# Mutating a minibinder against a hydrophobic surface binding protein

The target was a hydrophobic surface binding protein from Agaricaceae, or possibly one domain of it.

Target sequence: MQFKSLFFVVSIVAAAFAAHTVDDITAGLSKVDAAVTTLQTGISSFPQNGGNMQQAMNVHNSVDDVVAAVEATLKVAVDIEGPVSVDDGKTILNIFHNMVPIINVGLNAVVEKKDALVSLGIGRAQAIIALDLQHLLKAVVDLETSLLAITPPECLDEAKTLAASVKASLDASIKVYVA

Starting binder sequence: MTPREMLRNPDRDKIMRFFLELLGEIEDEEEFRRESRELFEKFFEGQLSEEEVEEYFADFYEDFLARYREIQRRARQ

Folding the sequences together gives this model.
Amino acid sequence: MQFKSLFFVVSIVAAAFAAHTVDDITAGLSKVDAAVTTLQTGISSFPQNGGNMQQAMNVHNSVDDVVAAVEATLKVAVDIEGPVSVDDGKTILNIFHNMVPIINVGLNAVVEKKDALVSLGIGRAQAIIALDLQHLLKAVVDLETSLLAITPPECLDEAKTLAASVKASLDASIKVYVA
Amino acid sequence: MTPREMLRNPDRDKIMRFFLELLGEIEDEEEFRRESRELFEKFFEGQLSEEEVEEYFADFYEDFLARYREIQRRARQ
């Protein structure tokens, strides 16, 4: 009886070390989607006039949250040997199809709200947002590189198009803030 | 949310991190204190009396200064 109980404990511990799966990627991307939606909403609602430092801090924190969610998903993605199945690739692509427009709306809003953010009179505000966008670009490029490495050939052209769209929006936003 | 509520964790930690992004490169501790107080007043502009600024900043700055000193200590290593 004690011997069987010991084997049960060992089995529980072994199950806890299970490798990452595509479901772990999609769970991670769900968190990225939520964080991106919060960022897009926060920057889109930032006043053109009469914004305050608390609102600016919330935008900054929202970027940090997106970066953290992307980095958490990257940690999962690097453990997956590819390519994934075509069905799994299409599932991941569908998530990006829904998420990328939200990302791009948010980045366009960051560009449109530059004068409003800078007008707060915070001496480093433009530099902080530029750094935030640069951290986000690195995290996004790293995740995209890892996901492309496991993308089945049937999904590659579409995956590259979506990745390029986000990178282009980030590059454009950074250029506005570092100029 | 009230300033008193924002000065409790987790919002307190978020505010201190944001302030360090703005002020963390200041090397002179007297300048750091002066700039921290100005930033604190601006952050809560219109929400605190002068008496509340004195009280709430004193409490906030005790922890904030400790973070700043740790960053400065690590930079010297």

All structures and binding outcomes here were computed by a model, and none was measured in an experiment.

## Round 1: Leu22 to Tyr

Leu22, in the binder's second helix, rested against the target's Ile122 and Ile128. Mutating it to Tyr was predicted to diminish binding, so the starting design remained the template, the best design so far on which each round was built. The ring also reached target Met53 and Gly121, but binder Lys42 lost its hydrogen bond to the backbone of target Leu120. The extra bulk may have crowded this target loop.

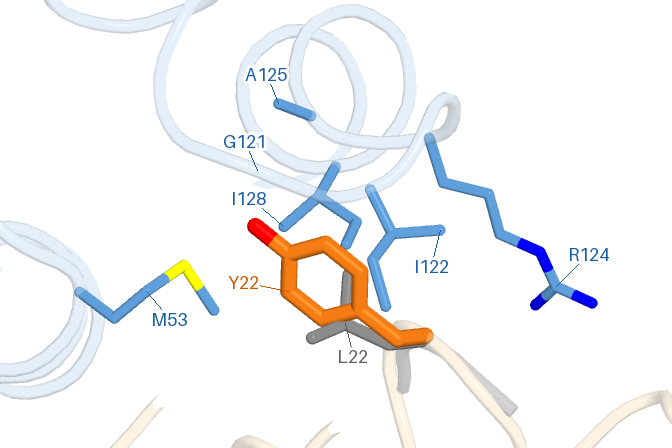
Leu22 to Tyr near target Met53, Gly121, Ile122 and Ile128, with the old side chain gray, the new one orange and target residues blue. Here and below, any dashes link polar atoms that lie close in one sampled model; only those that persist from model to model count as bonds in the text.

## Round 2: Met6 to Pro

In the first helix, Met6 lay against target Gln54. With Pro there, the modelled interaction got much weaker. Pro6 made no lasting contact, and binder Phe43 lost its backbone hydrogen bond to Gln54. Proline is short and disrupts helices, and either property could have contributed.

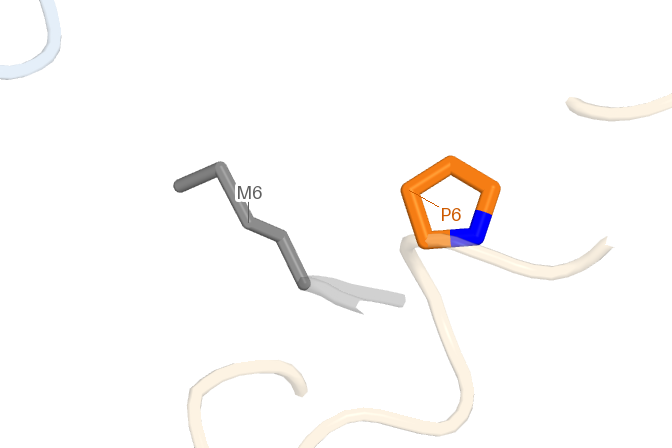
Met6 to Pro, with the old binder laid onto the new pose and no target residue close enough to draw.

## Round 3: Glu21 to Leu

Glu21, in the second helix, touched target Ile128 and hydrogen-bonded through its backbone to target Arg124. Leu was predicted to boost binding and entered the template. It kept both interactions and added contact with target His60. A nonpolar side chain probably suited the surface around Ile128 better than a carboxylate, which is costly to shield from water.

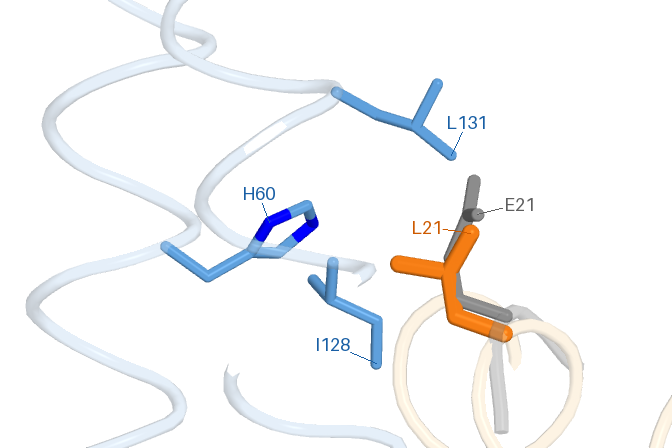
Glu21 to Leu beside target His60, Ile128 and Leu131.

## Round 4: Ile15 to Leu and Phe43 to Leu

Ile15, in the second helix, touched target Met57. Phe43, in the third, covered target Met53, Gln54 and Met57, with a backbone hydrogen bond to Gln54. Changing both to Leu was predicted to be highly deleterious. Yet the leucines kept those partners, binder Lys14 gained a salt bridge to target Asp65, and binder Phe18 gained contact with Met53. The contacts did not explain the loss, and neither mutation could be singled out.

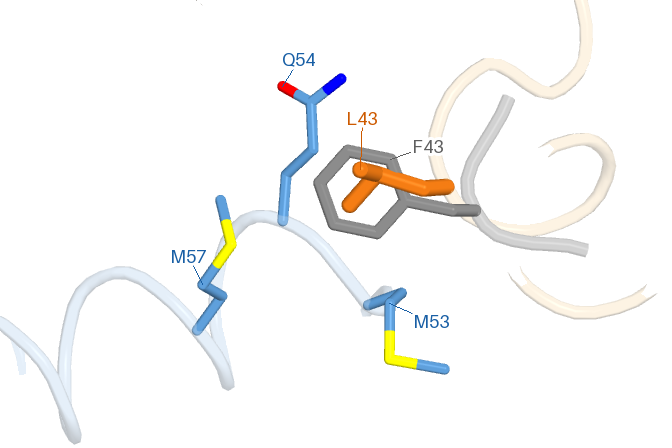
Phe43 to Leu beside target Met53, Gln54 and Met57.

## Round 5: Glu25 to Asp and Gln47 to Glu

Two loop residues changed together: Glu25, which formed a salt bridge with target Arg124, and Gln47, which only grazed target Gln54. Predicted binding was essentially unchanged, and the template stayed. Asp25 preserved the salt bridge despite its shorter reach, while Glu47 hydrogen-bonded to Gln54.

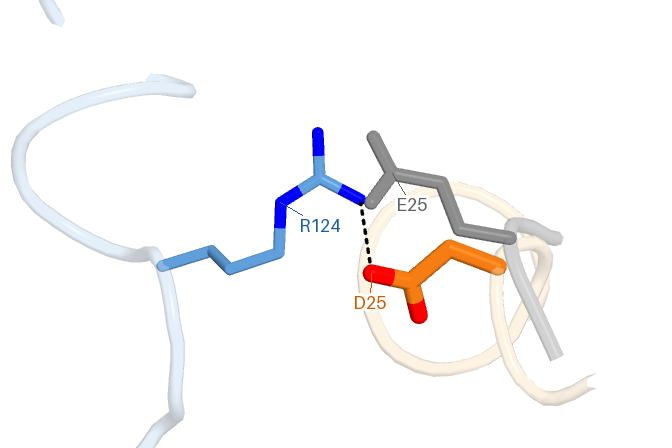
Glu25 to Asp beside target Arg124.

## Round 6: Leu39 to His

Leu39, in the third helix, leaned on target Met53. His was predicted to be beneficial and was carried forward. It held the same contact, and binder Phe18 and Phe19 now met Met53 too. The flat imidazole may have let these aromatic neighbours settle around the methionine.

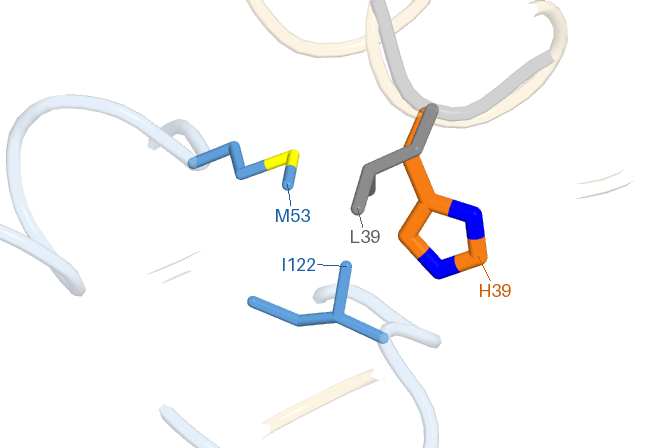
Leu39 to His beside target Met53 and Ile122.

## Round 7: Gln47 to Glu

Gln47, with its glancing contact to target Gln54, was now mutated alone. Glu was predicted to be neutral and was not kept. The hydrogen bond to Gln54 appeared again, but may have done little more than replace bonds to water.

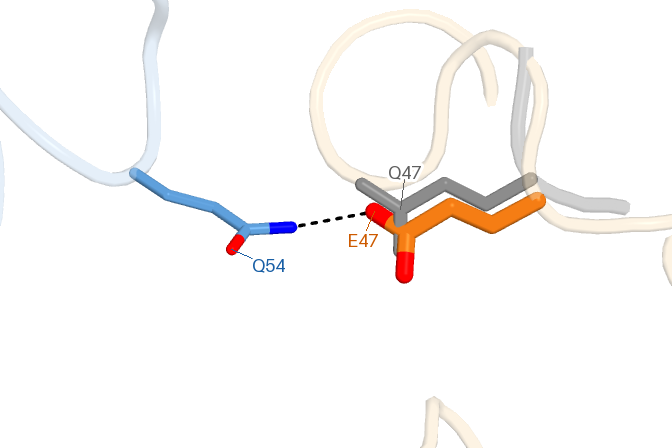
Gln47 to Glu beside target Gln54.

## Round 8: Phe18 to His and Glu25 to Ser

From the second helix, Phe18 spanned target Met53, Ala56, Met57 and His60, while Glu25 paired with target Arg124. Replacing them with His and Ser was predicted to be severely damaging. The model could not place this binder reliably, so no new contacts could be read. A hydrophobic ring and a charge had gone together, leaving the cause unresolved.

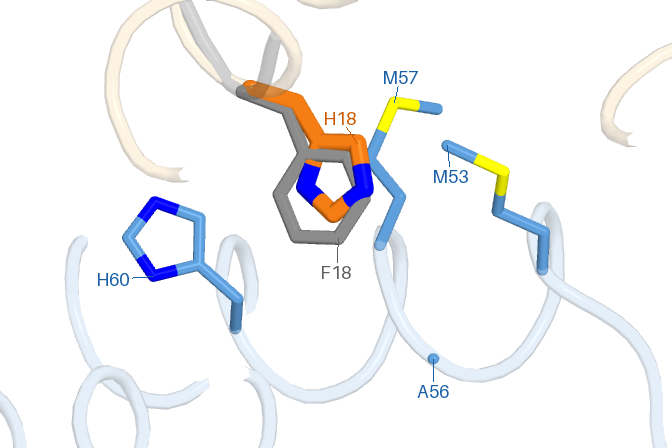
Phe18 to His, with the variant laid onto the earlier design's pose near target Met53, Ala56, Met57 and His60.

## Round 9: Phe18 to Gln

Phe18 alone was changed to Gln, on the same patch of target Met53, Ala56, Met57 and His60. Predicted binding was sharply reduced, and the binder's placement was again uncertain. This largely nonpolar patch seemed ill suited to a polar side chain, which could also account for the previous round.

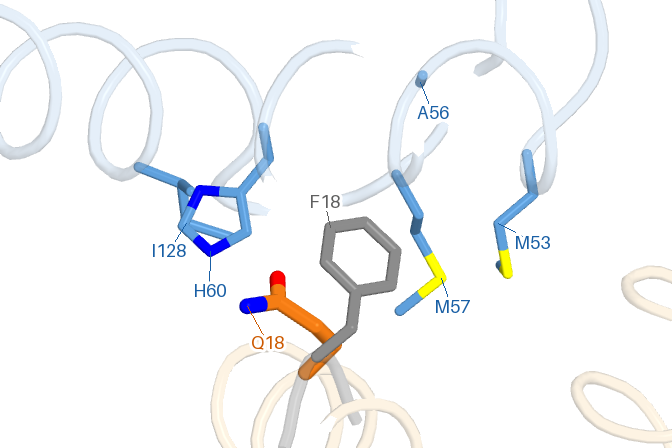
Phe18 to Gln near target Met53, Ala56, Met57, His60 and Ile128.

## Round 10: Phe18 to Leu

Leu was next to replace the Phe18 ring on that stretch of target helix. The modelled interaction became far weaker. Leu18 reached only target Met57, and binder Leu21 lost contact with target His60. Taken with His and Gln, this suggested that the site needed a broad ring as well as hydrophobicity.

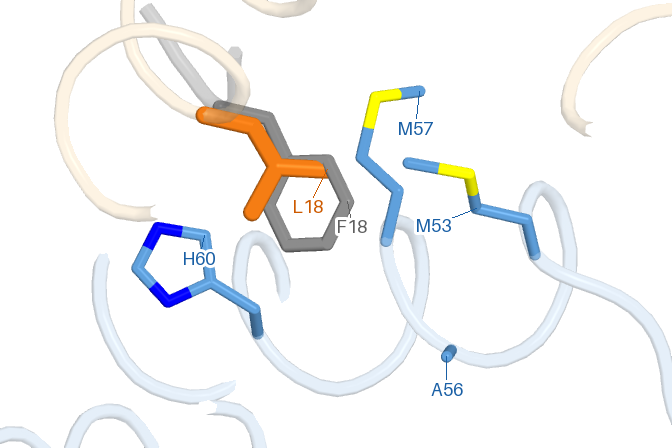
Phe18 to Leu beside target Met53, Ala56, Met57 and His60.

## Round 11: Phe44 to His

Phe44, in the third helix, only brushed target Gln54. Mutation to His was predicted to diminish binding greatly. His44 had no persistent target contact, but losing so light a touch hardly explained the drop. Phe44 may instead have supported the binder's own core.

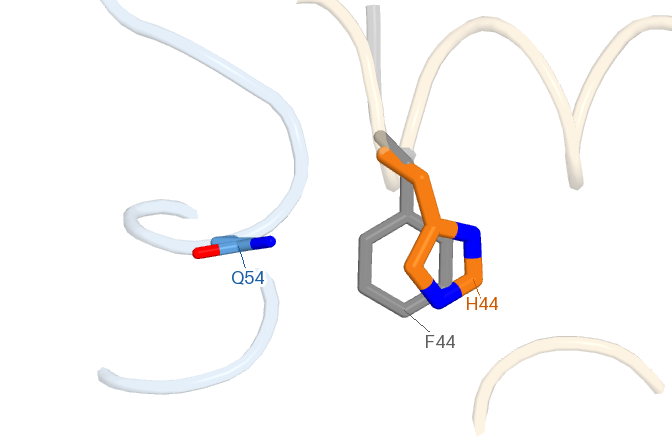
Phe44 to His near target Gln54.

## Round 12: Phe19 to Tyr

Phe19, in the second helix, sat against target Met53. Adding a hydroxyl to make Tyr was predicted to be strongly deleterious. Tyr19 still touched Met53, but binder His39 and Lys42 no longer did, and Lys42 lost its hydrogen bond to the backbone of target Leu120. The hydroxyl probably disturbed a closely fitted cluster.

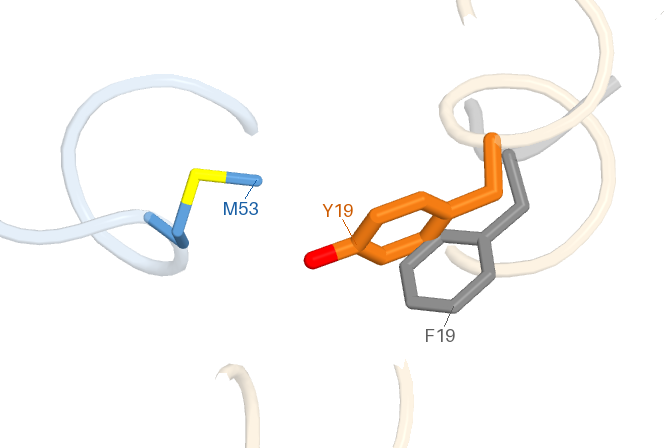
Phe19 to Tyr beside target Met53.

## Round 13: Leu22 to Ala and Glu38 to Arg

In this template Leu22 touched target Ile128, while Glu38, in the third helix, had no regular target partner. The change to Ala and Arg was predicted to be advantageous, and both joined the template.

Ala22 sat against target Gly123, and binder Arg38 and His39 hydrogen-bonded to the backbones of target Gly121 and Gly123, respectively. Binder Phe18 traded target Met53 for Ile122, Glu25 lay against target Arg124, and Lys42 gave up its bond to target Leu120. A smaller residue at 22 may have let the target loop approach, consistent with the Tyr result, while Arg offered a long hydrogen-bond donor. Neither mutation was tested alone, so the credit belonged to the pair.

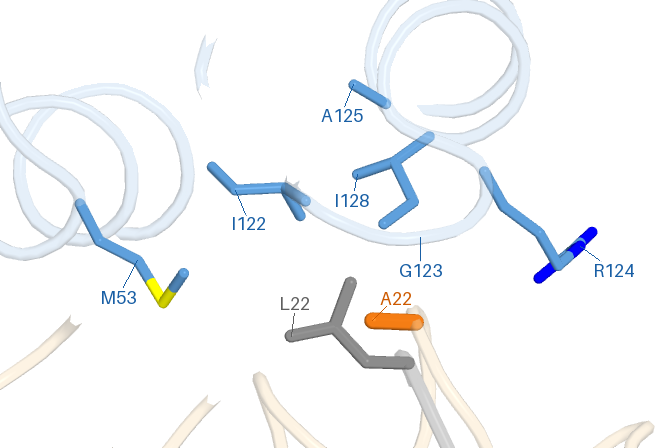
Leu22 to Ala near target Ile122, Gly123, Arg124 and Ile128.

## Round 14: Leu21 to Val

Leu21 bridged target His60 and Ile128, with its backbone bonded to target Arg124. Val reduced predicted binding. It kept the Ile128 contact and the bond but missed His60, and binder Glu25 no longer lay against Arg124, although Phe18 picked up target Met53 and Ala56. Alongside Glu, this suggested that position 21 needed both reach and nonpolar character.

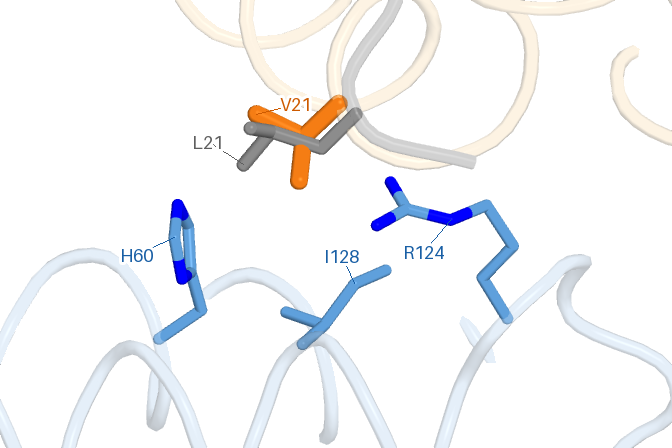
Leu21 to Val beside target His60, Arg124 and Ile128.

## Round 15: Lys42 to Arg

Lys42, in the third helix, ran alongside target Met53. Arg was predicted to be tolerated, with no clear gain, so Lys stayed. Arg42 exchanged the Met53 contact for a hydrogen bond to the backbone of target Leu120, apparently an even trade.

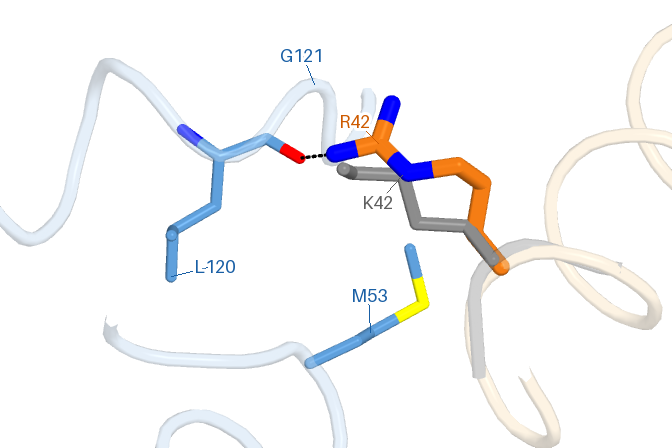
Lys42 to Arg near target Met53, Leu120 and Gly121.

## Round 16: Met6 to Tyr and Phe43 to Ser

Met6 touched target Gln54, and Phe43 covered target Met53, Gln54 and Met57. With Tyr and Ser in their places, the modelled interaction weakened drastically. Tyr6 merely skimmed Gln54 and Met57, while Ser43 touched target Asn52 and hydrogen-bonded to the Gln54 backbone. Binder Phe18 shifted partners, and Leu21 and Ala22 lost target His60 and Gly123, respectively. Removing the ring from the methionines was a plausible cause, but Tyr6 could also have contributed.

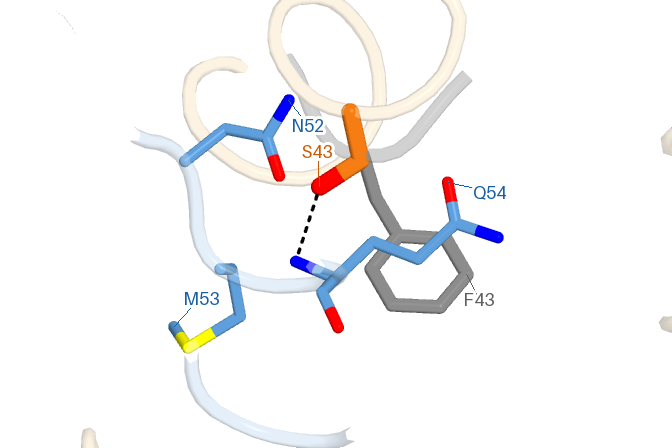
Phe43 to Ser near target Asn52, Met53 and Gln54, with the old binder laid onto the new pose.

## Round 17: Phe44 to Tyr

Phe44, still in marginal contact with target Gln54, was changed to Tyr. This was predicted to be damaging. Tyr44 touched Gln54 just as lightly, but binder Met6 lost its contact there. Since His had cost more, the position seemed to prefer a large, wholly nonpolar ring, perhaps to hold neighbouring residues in place.

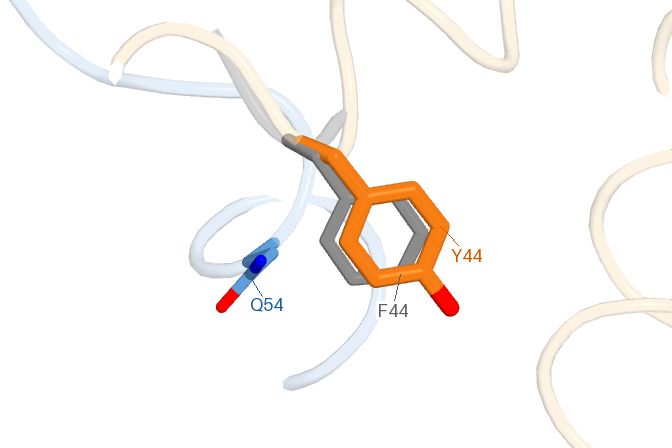
Phe44 to Tyr near target Gln54.

## Round 18: Glu25 to Gln

Glu25 both lay against target Arg124 and formed a salt bridge with it. Gln left predicted binding about the same and was not adopted. It kept the side-by-side contact without the salt bridge, implying that the charge contributed little.

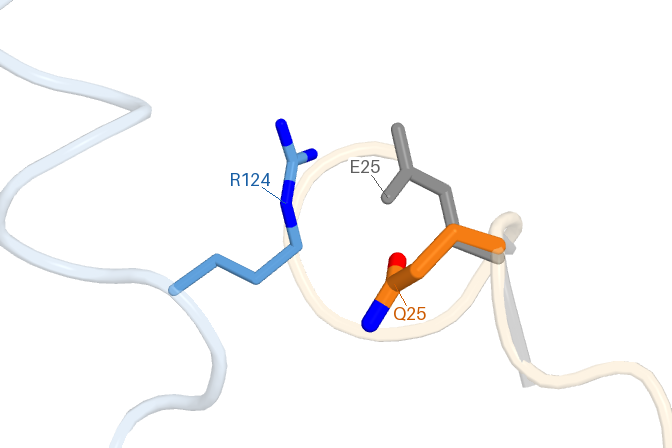
Glu25 to Gln beside target Arg124.

## The final design and what the target wanted

The best design came from round 13 and carried Glu21 to Leu, Leu22 to Ala, Glu38 to Arg and Leu39 to His. Its predicted binding was greatly improved over the start, and its interface was modelled with confidence.

Final binder sequence: MTPREMLRNPDRDKIMRFFLLALGEIEDEEEFRRESRRHFEKFFEGQLSEEEVEEYFADFYEDFLARYREIQRRARQ

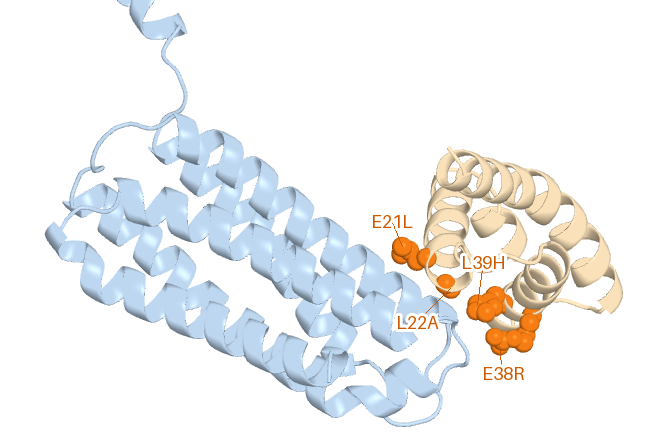
The final complex, with the target pale blue, the binder pale orange and side chains that differ from the start as orange spheres.

The predictions favored hydrophobic cover for the target helix bearing Met53, Met57 and His60. Binder Phe18 had the clearest case, since neither a polar nor a smaller aliphatic residue could replace it. Met6, Ile15 and Phe43 also lined this helix and looked worth keeping, though the last two were changed only in pairs. Position 21 favored a nonpolar side chain long enough to link target His60 and Ile128.

Along the target loop from Gly121 to Arg124, the predictions favored a small residue at binder position 22 combined with Arg38, and His39 beside target Met53. Arg38 and His39 both hydrogen-bonded to the loop's backbone. Binder positions 25, 42 and 47 accepted conservative changes, and new hydrogen bonds from the last two brought no predicted gain.

The changes to avoid, by these predictions, were proline at binder position 6, a bulky ring at 22, and polar groups on the rings at 19 and 44, even though Phe44 hardly reached the target.